Side-chain changes in a minibinder against a bacterial carboxymuconolactone decarboxylase-like protein

A tryptophan stands out among the helical residues of the binding site on this bacterial carboxymuconolactone decarboxylase-like domain-containing protein. Methionines, tyrosines and many charged side chains accompany it.

Target sequence: MIQIKEQDIPPGYYEKLMVVENYLKEIPIEIGLLELIRLRVSQLNKCAYCVDMHHKELRNTGETELRLASLCVWQETPYFNEKERLILQFTEELTILKDHSIGQSLLDNLGRFFTKNEICQLTLAIAQINTWTRLMRAFSFTPGNYQVKNHHQ

Starting binder, 94 residues: GVTLEEVLNAEDLNELFDLLEEYAKQYMESQEVKDAPGYYDEVFDVFREVLRLYAEKKGLDYTQLFQDFMGYVFYDIDLGDMFNEYMKKKYGNQ

Predicted complex (target, then binder):
């Protein structure tokens, strides 16, 4: 039975993905919003390893347990503000692809909160986490061992 | 600086990963690379070699250990800063 181990992954694979991650670390988008995107994509793509990691990191940004638990049903709750709801809608439309492109009304509403450059950066962030979740899903990594580094005593 | 022996004697994963980051930075000071892709390739080779040795020493699954380390790289290592500092020290952006 084939199981993919780290030594089977071609050289440069992780290295190239980290170039994009380093770019994303410097964009002017709040880390909490990026982590909402990452966790939501992890849920949508059913990546157990990714949910474990991004849930822990989003909690570390000060999220309440209720918002974390409710993210999977965010549309039915009042716990996410207008900016967050637009980001979550954008995230879902770029993750669960349909037979049409992104609606102009969604792009116009995003433009109330983000510049065109920032919308491109959000798009890249969404695409990048989609790549990660699909790779982690294909390799079946075990959740649970990831630990958030404690930057506070 | 941090020695390979010190890294391999780390008592938990957080200590291991912190020492490995520092060890890799030190190791790269003696290397000749000219661009970010080359730097990342060499740094990851160091990461793999040391993590393989640690996994062997501790009886851990190397593949799982490396993936857990990638979470640390994702959130806690700034590879771009590492490369920029390397270039400054090695080639003197004066």

Every structure and outcome here is computed, and none is measured in an assay. Each mutant is made from and compared with the parent sequence, the best design so far. Changes always refer to the binder.

Mutant 1 combines D41->E in helix 3 with M70->Q and F74->M in helix 4. D41 lies near the like-charged target E15, and M70 rests on target Y14 and M18. F74 contacts target E21, R38, H54 and W132, and its backbone hydrogen-bonds to target K25. The mutant is predicted to bind worse. It has no reliable modelled placement, so its contacts are unknown. Weaker hydrophobic packing is plausible, but no single change can be blamed.

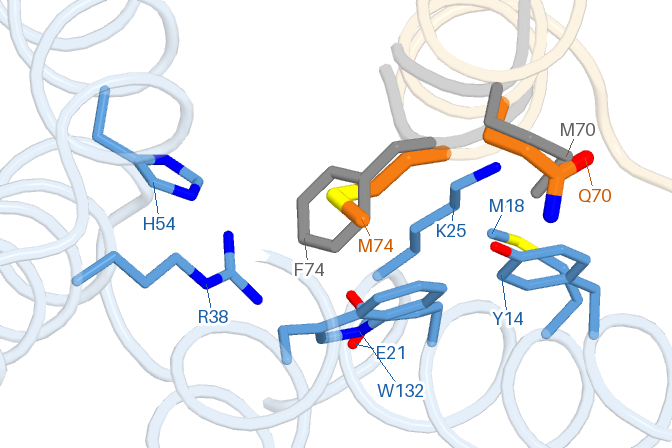
F74->M and M70->Q near target Y14, M18 and W132, with old side chains in gray, new ones in orange and target residues in blue. These views use one predicted model apiece and draw its polar contacts as dashes; the text counts only contacts that most of the models share.

Mutant 2 carries V73->A in helix 4, where the valine touches target M18 and makes a backbone hydrogen bond to target K25. The modelled interaction gets much stronger, and this becomes the parent sequence. Alanine still touches M18, though the K25 bond goes. Binder Q67 gains a hydrogen bond to the backbone of target F139, and binder D68 now meets target N145. Smaller and more helix-friendly than valine, alanine may let the helix seat more comfortably.

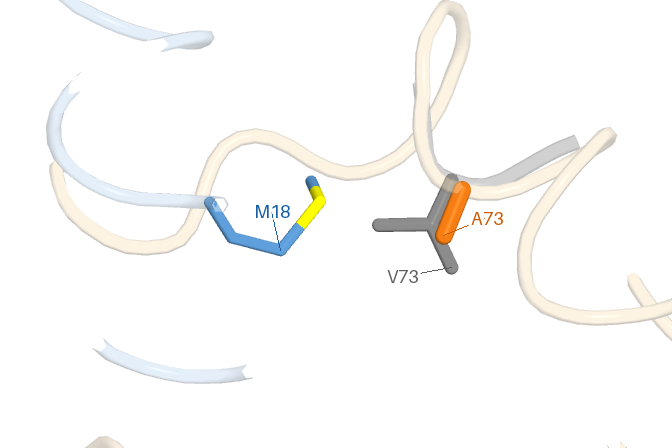
V73->A beside target M18.

Mutant 3 makes D41->N, neutralizing the aspartate near target E15. Predicted binding is essentially unchanged, and the parent sequence stays. The asparagine only grazes target G12 and E15, which suggests that the original repulsion costs little.

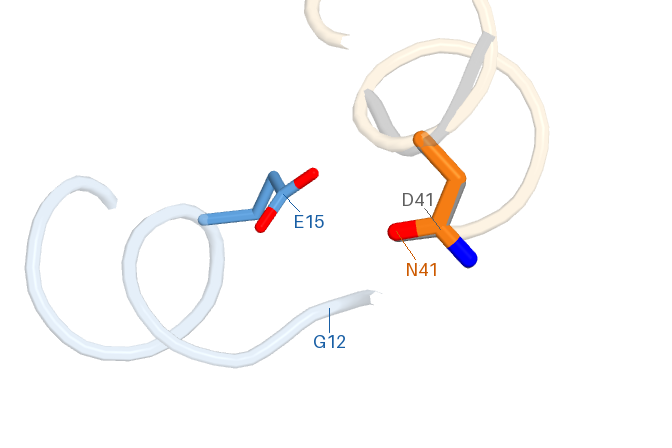
D41->N with target G12 and E15.

Mutant 4 introduces N84->R in helix 5, where the asparagine has no stable contact with the target. The calculation shows no real preference, so the change is not kept. Arginine also finds no lasting partner, as expected for a position away from the interface.

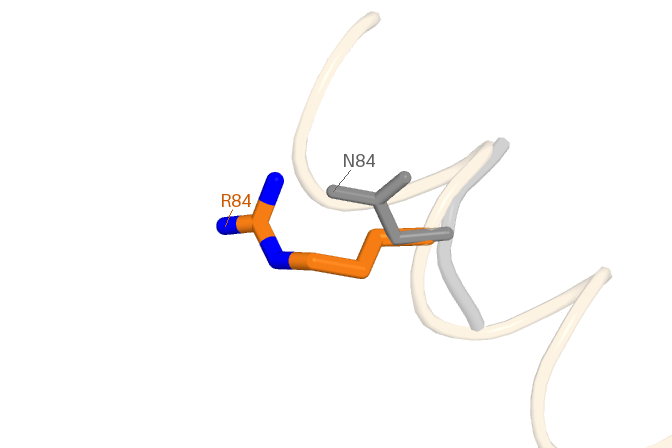
N84->R, with no target residue close enough to be drawn.

In mutant 5, F74->K replaces the ring that now lies against target E21, R38, M53, H54 and W132. This is predicted to impair binding. Lysine retains E21 and W132 but loses the others. A slender chain probably fills the pocket poorly, and its positive charge may be unwelcome near target R38.

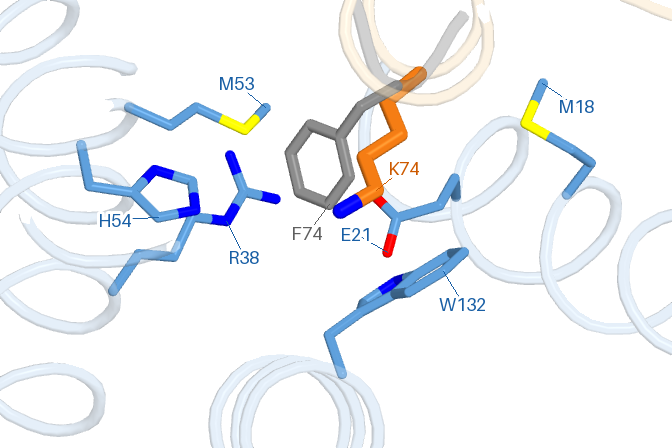
F74->K among target E21, R38, M53, H54 and W132.

Mutant 6 has T63->Y, Q64->H and M70->G, all in helix 4. T63 touches target K5 and hydrogen-bonds to the backbone of target E6, Q64 hydrogen-bonds to target T142, and M70 lies on target Y14, M18 and W132. The calculation strongly disfavors the combination. Y63 contacts target E6 and F141 and bonds to the F139 backbone, H64 merely brushes T142, and G70 makes no lasting contact. Glycine removes hydrophobic surface and tends to destabilize helices, a likely cost that cannot be separated from the other changes.

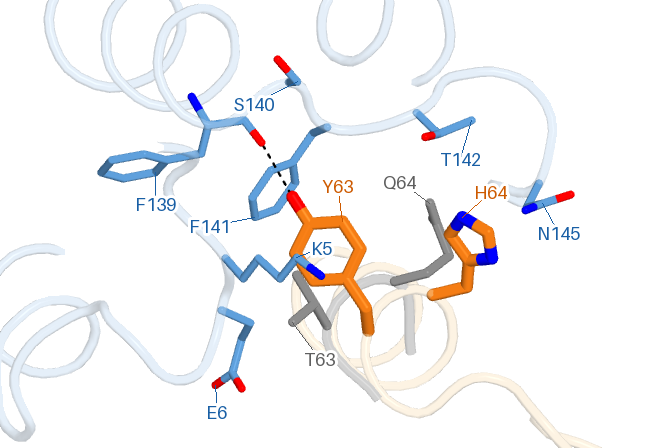
T63->Y and Q64->H near target K5, E6, F139, F141 and T142.

Mutant 7 brings together N14->Q in helix 2, F44->H in helix 3 and A73->V. N14 skims target Q147 and K149, F44 rests on target E15, and A73 touches target M18. The mutant is predicted to bind far more weakly, and its position on the target is too uncertain to assign contacts. Restoring valine undoes the change in mutant 2 and could account for much of the loss, leaving the other two effects unresolved.

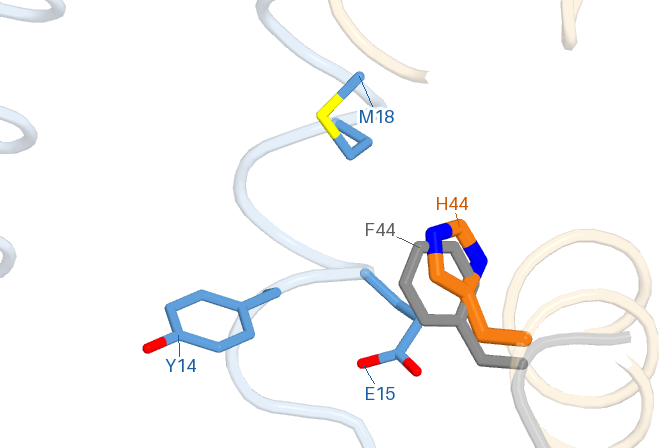
F44->H beside target Y14, E15 and M18.

Mutant 8 contains N14->H, A73->L and Y75->W. N14 lightly touches target Q147 and K149, and A73 meets target M18. Y75, in helix 4, hydrogen-bonds to target E35 and H54, bonds through its backbone to target K25, and lies against target E35, M53, E57 and Y146. The modelled interaction gets weaker. H14 gains a hydrogen bond to Q147, L73 keeps M18, and W75 reaches target I31 and H151 but loses the tyrosine's hydrogen bonds. Binder M70 also leaves target M18, so the added bulk may displace the helix.

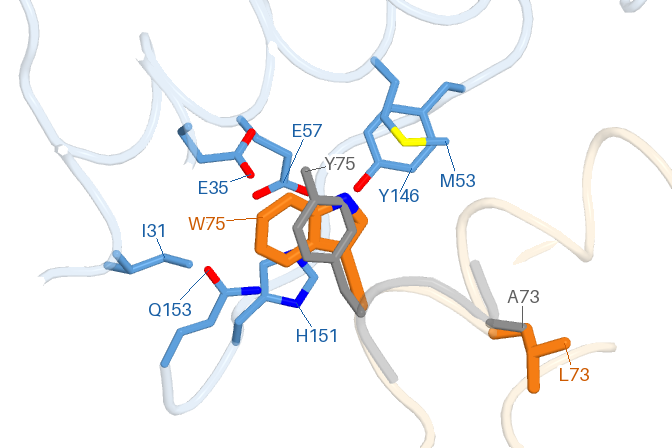
Y75->W and A73->L with target I31, E35, M53, E57, Y146 and H151.

Mutant 9 changes only the alanine against target M18, with A73->K. It is predicted to bind much worse. The lysine loses M18 and sits near the like-charged target K149, while binder Q67 loses its hydrogen bonds to target Y49 and F139. Both size and charge may contribute, consistent with the valine and leucine designs also trailing alanine.

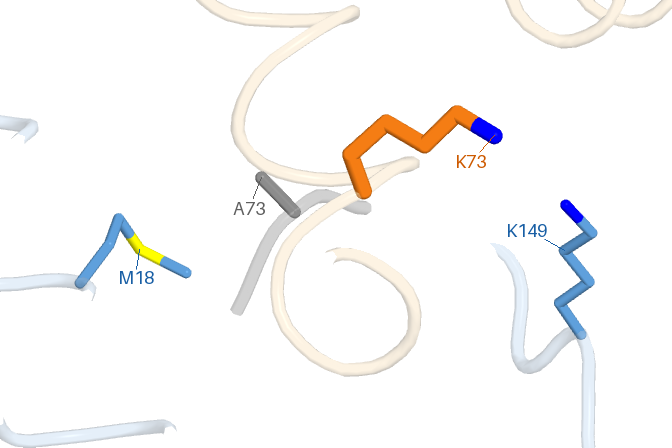
A73->K with target M18 and K149.

Mutant 10 carries Y75->E, removing the tyrosine that hydrogen-bonds to target E35 and H54 and covers target M53, E57 and Y146. The change is predicted to impair binding severely. Glutamate still touches M53 and E57 and forms a salt bridge with target R38, but it places a negative charge beside E35 and E57. That repulsion probably outweighs the new ion pair.

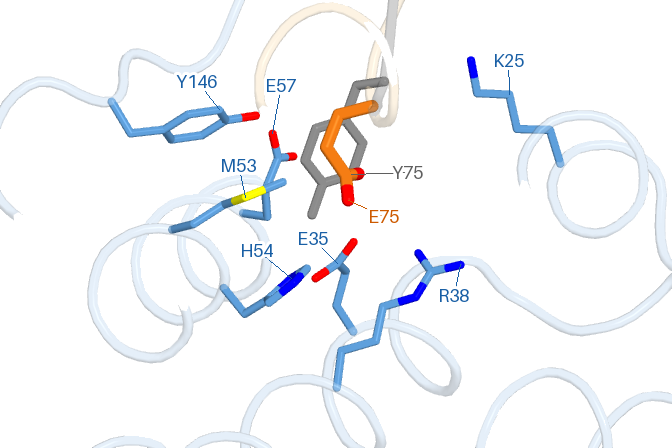
Y75->E among target E35, R38, M53 and E57.

Mutant 11 combines Y62->R, M70->S and Y75->F in helix 4. Y62 touches and hydrogen-bonds to target E6, M70 covers target Y14, M18 and W132, and Y75 bonds to target E35 and H54. Predicted binding is far weaker. R62 forms a salt bridge with E6, and F75 preserves the ring's packing without the hydroxyl's bonds. S70 has only glancing contact with target Y14, Y49 and F141. As in mutant 6, lost methionine packing is a plausible cause but is not isolated.

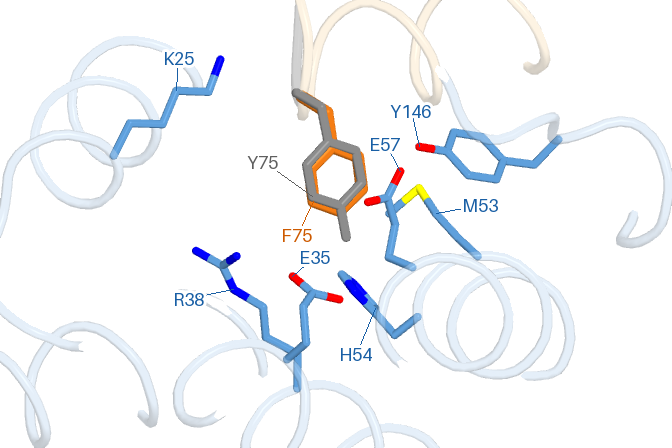
Y75->F with target K25, E35, M53, H54, E57 and Y146.

Mutant 12 has D41->E and R48->Q in helix 3 and Y72->F in helix 4. D41 is near target E15, R48 forms salt bridges with target E6 and E15, and Y72 leans on target K149. This set is heavily disfavored by the calculation. E41 touches target G12 and remains near E15, Q48 offers only a hydrogen bond to E6, and F72 keeps K149. Removing a positive charge from these target glutamates is a likely penalty, although the changes act together.

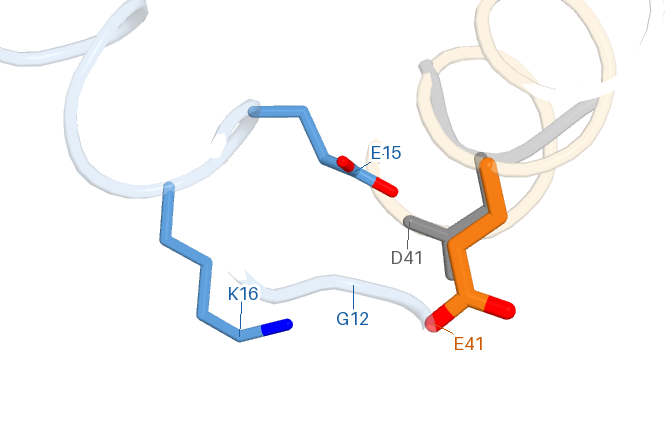
D41->E near target G12, E15 and K16.

Mutant 13 makes Q64->T, F74->M and D78->I. Q64 hydrogen-bonds to target T142, and F74 occupies the pocket at target W132. D78, in the loop after helix 4, touches target N22 near the like-charged E26. The mutant is predicted to bind more weakly. Neither T64 nor I78 holds a contact. M74 touches target M18, E21, M53, W132 and M136 but not R38 or H54. The lost ring contacts and the lost T142 bond may both matter.

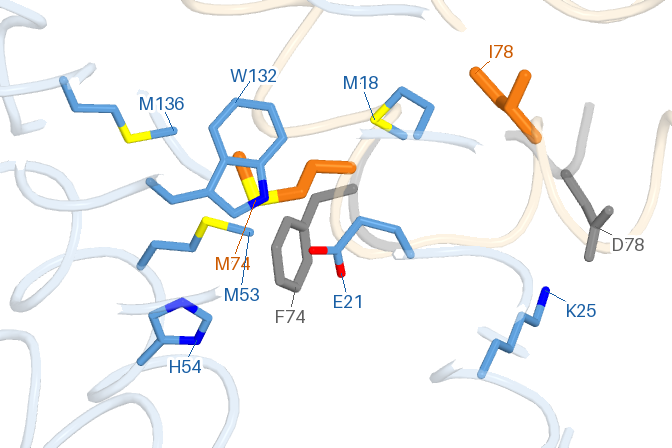
F74->M and D78->I with target M18, E21, M53, W132 and M136.

Mutant 14 joins R48->K with Q67->M and F74->V in helix 4. R48 pairs with target E6 and E15, Q67 hydrogen-bonds to target Y49 and F139 and touches F141, and F74 spans the W132 pocket. The modelled interaction gets much weaker. K48 pairs only with E6, and M67 trades hydrogen bonds for packing on target Y14, M136 and F141. V74 touches target M18, E21 and W132 but falls short of R38, M53 and H54. Each change gives up an interaction, so the cost may be shared.

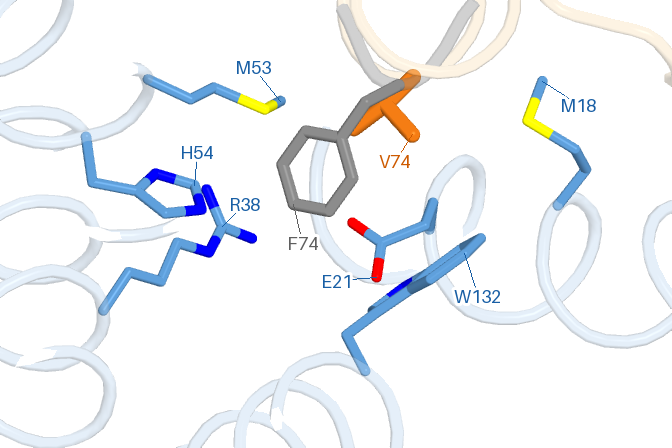
F74->V with target M18, E21, R38, M53, H54 and W132.

Mutant 15 consists of Y75->M, D76->N and N84->R. Y75 bonds to target K25, E35 and H54, its helix 4 neighbor D76 touches target K149, and N84 has no stable partner. The mutant is predicted to bind more tightly and becomes the parent sequence. M75 lies against target E35, M53 and E57 without the tyrosine's hydrogen bonds, N76 keeps K149, and R84 remains unengaged. Binder D68 gains a hydrogen bond to target Y49, and binder L79 meets target M18. N84->R makes little difference alone, so the gain probably arises at 75, 76 or both, though the contacts do not clearly explain it.

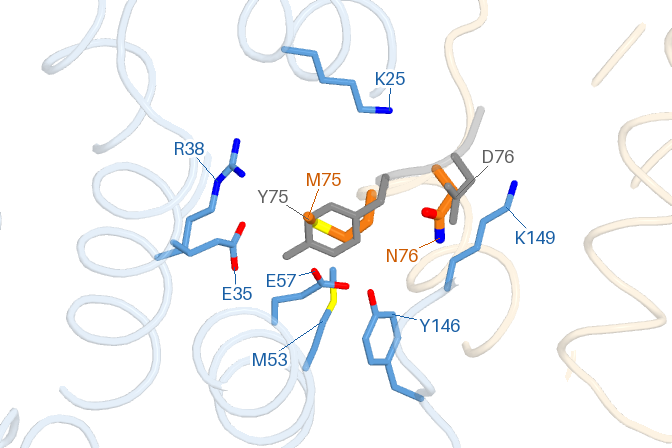
Y75->M and D76->N with target E35, M53, E57 and K149.

Mutant 15 is the best design overall. It carries V73->A, Y75->M, D76->N and N84->R, has a confidently modelled interface, and is predicted to bind far better than the starting binder.

Final sequence: GVTLEEVLNAEDLNELFDLLEEYAKQYMESQEVKDAPGYYDEVFDVFREVLRLYAEKKGLDYTQLFQDFMGYAFMNIDLGDMFREYMKKKYGNQ

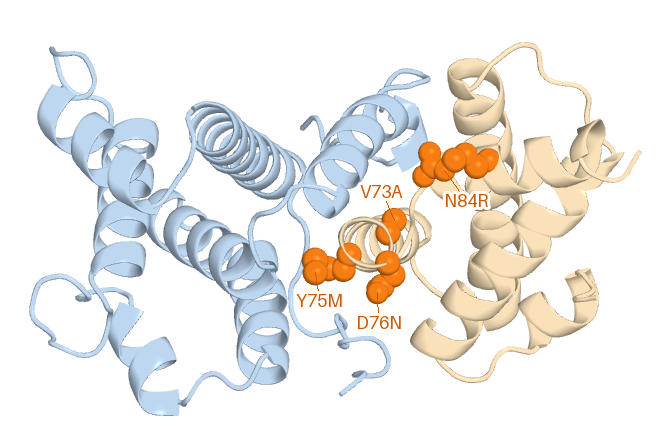
The final complex, with the target in pale blue, the binder in pale orange and side chains that differ from the start as orange spheres.

The predictions favor a binder whose helix 4 carries most of the interface, with a small alanine at 73 against target M18 and a phenylalanine at 74 in the pocket formed by target E21, R38, M53, H54 and W132. Position 75 appears to suit an uncharged side chain over target E35, M53 and E57, and methionine serves there alongside N76. Combined changes offer less direct support for keeping binder M70 on target Y14 and M18, binder R48 paired with target E6 and E15, and binder Q64 and Q67 bonded to target T142 and F139. Neutralizing 41 or placing arginine at 84 has little computed effect. The calculation disfavors larger or positive residues at 73, loss of the ring at 74 and a negative charge at 75, even when that charge gains a salt bridge.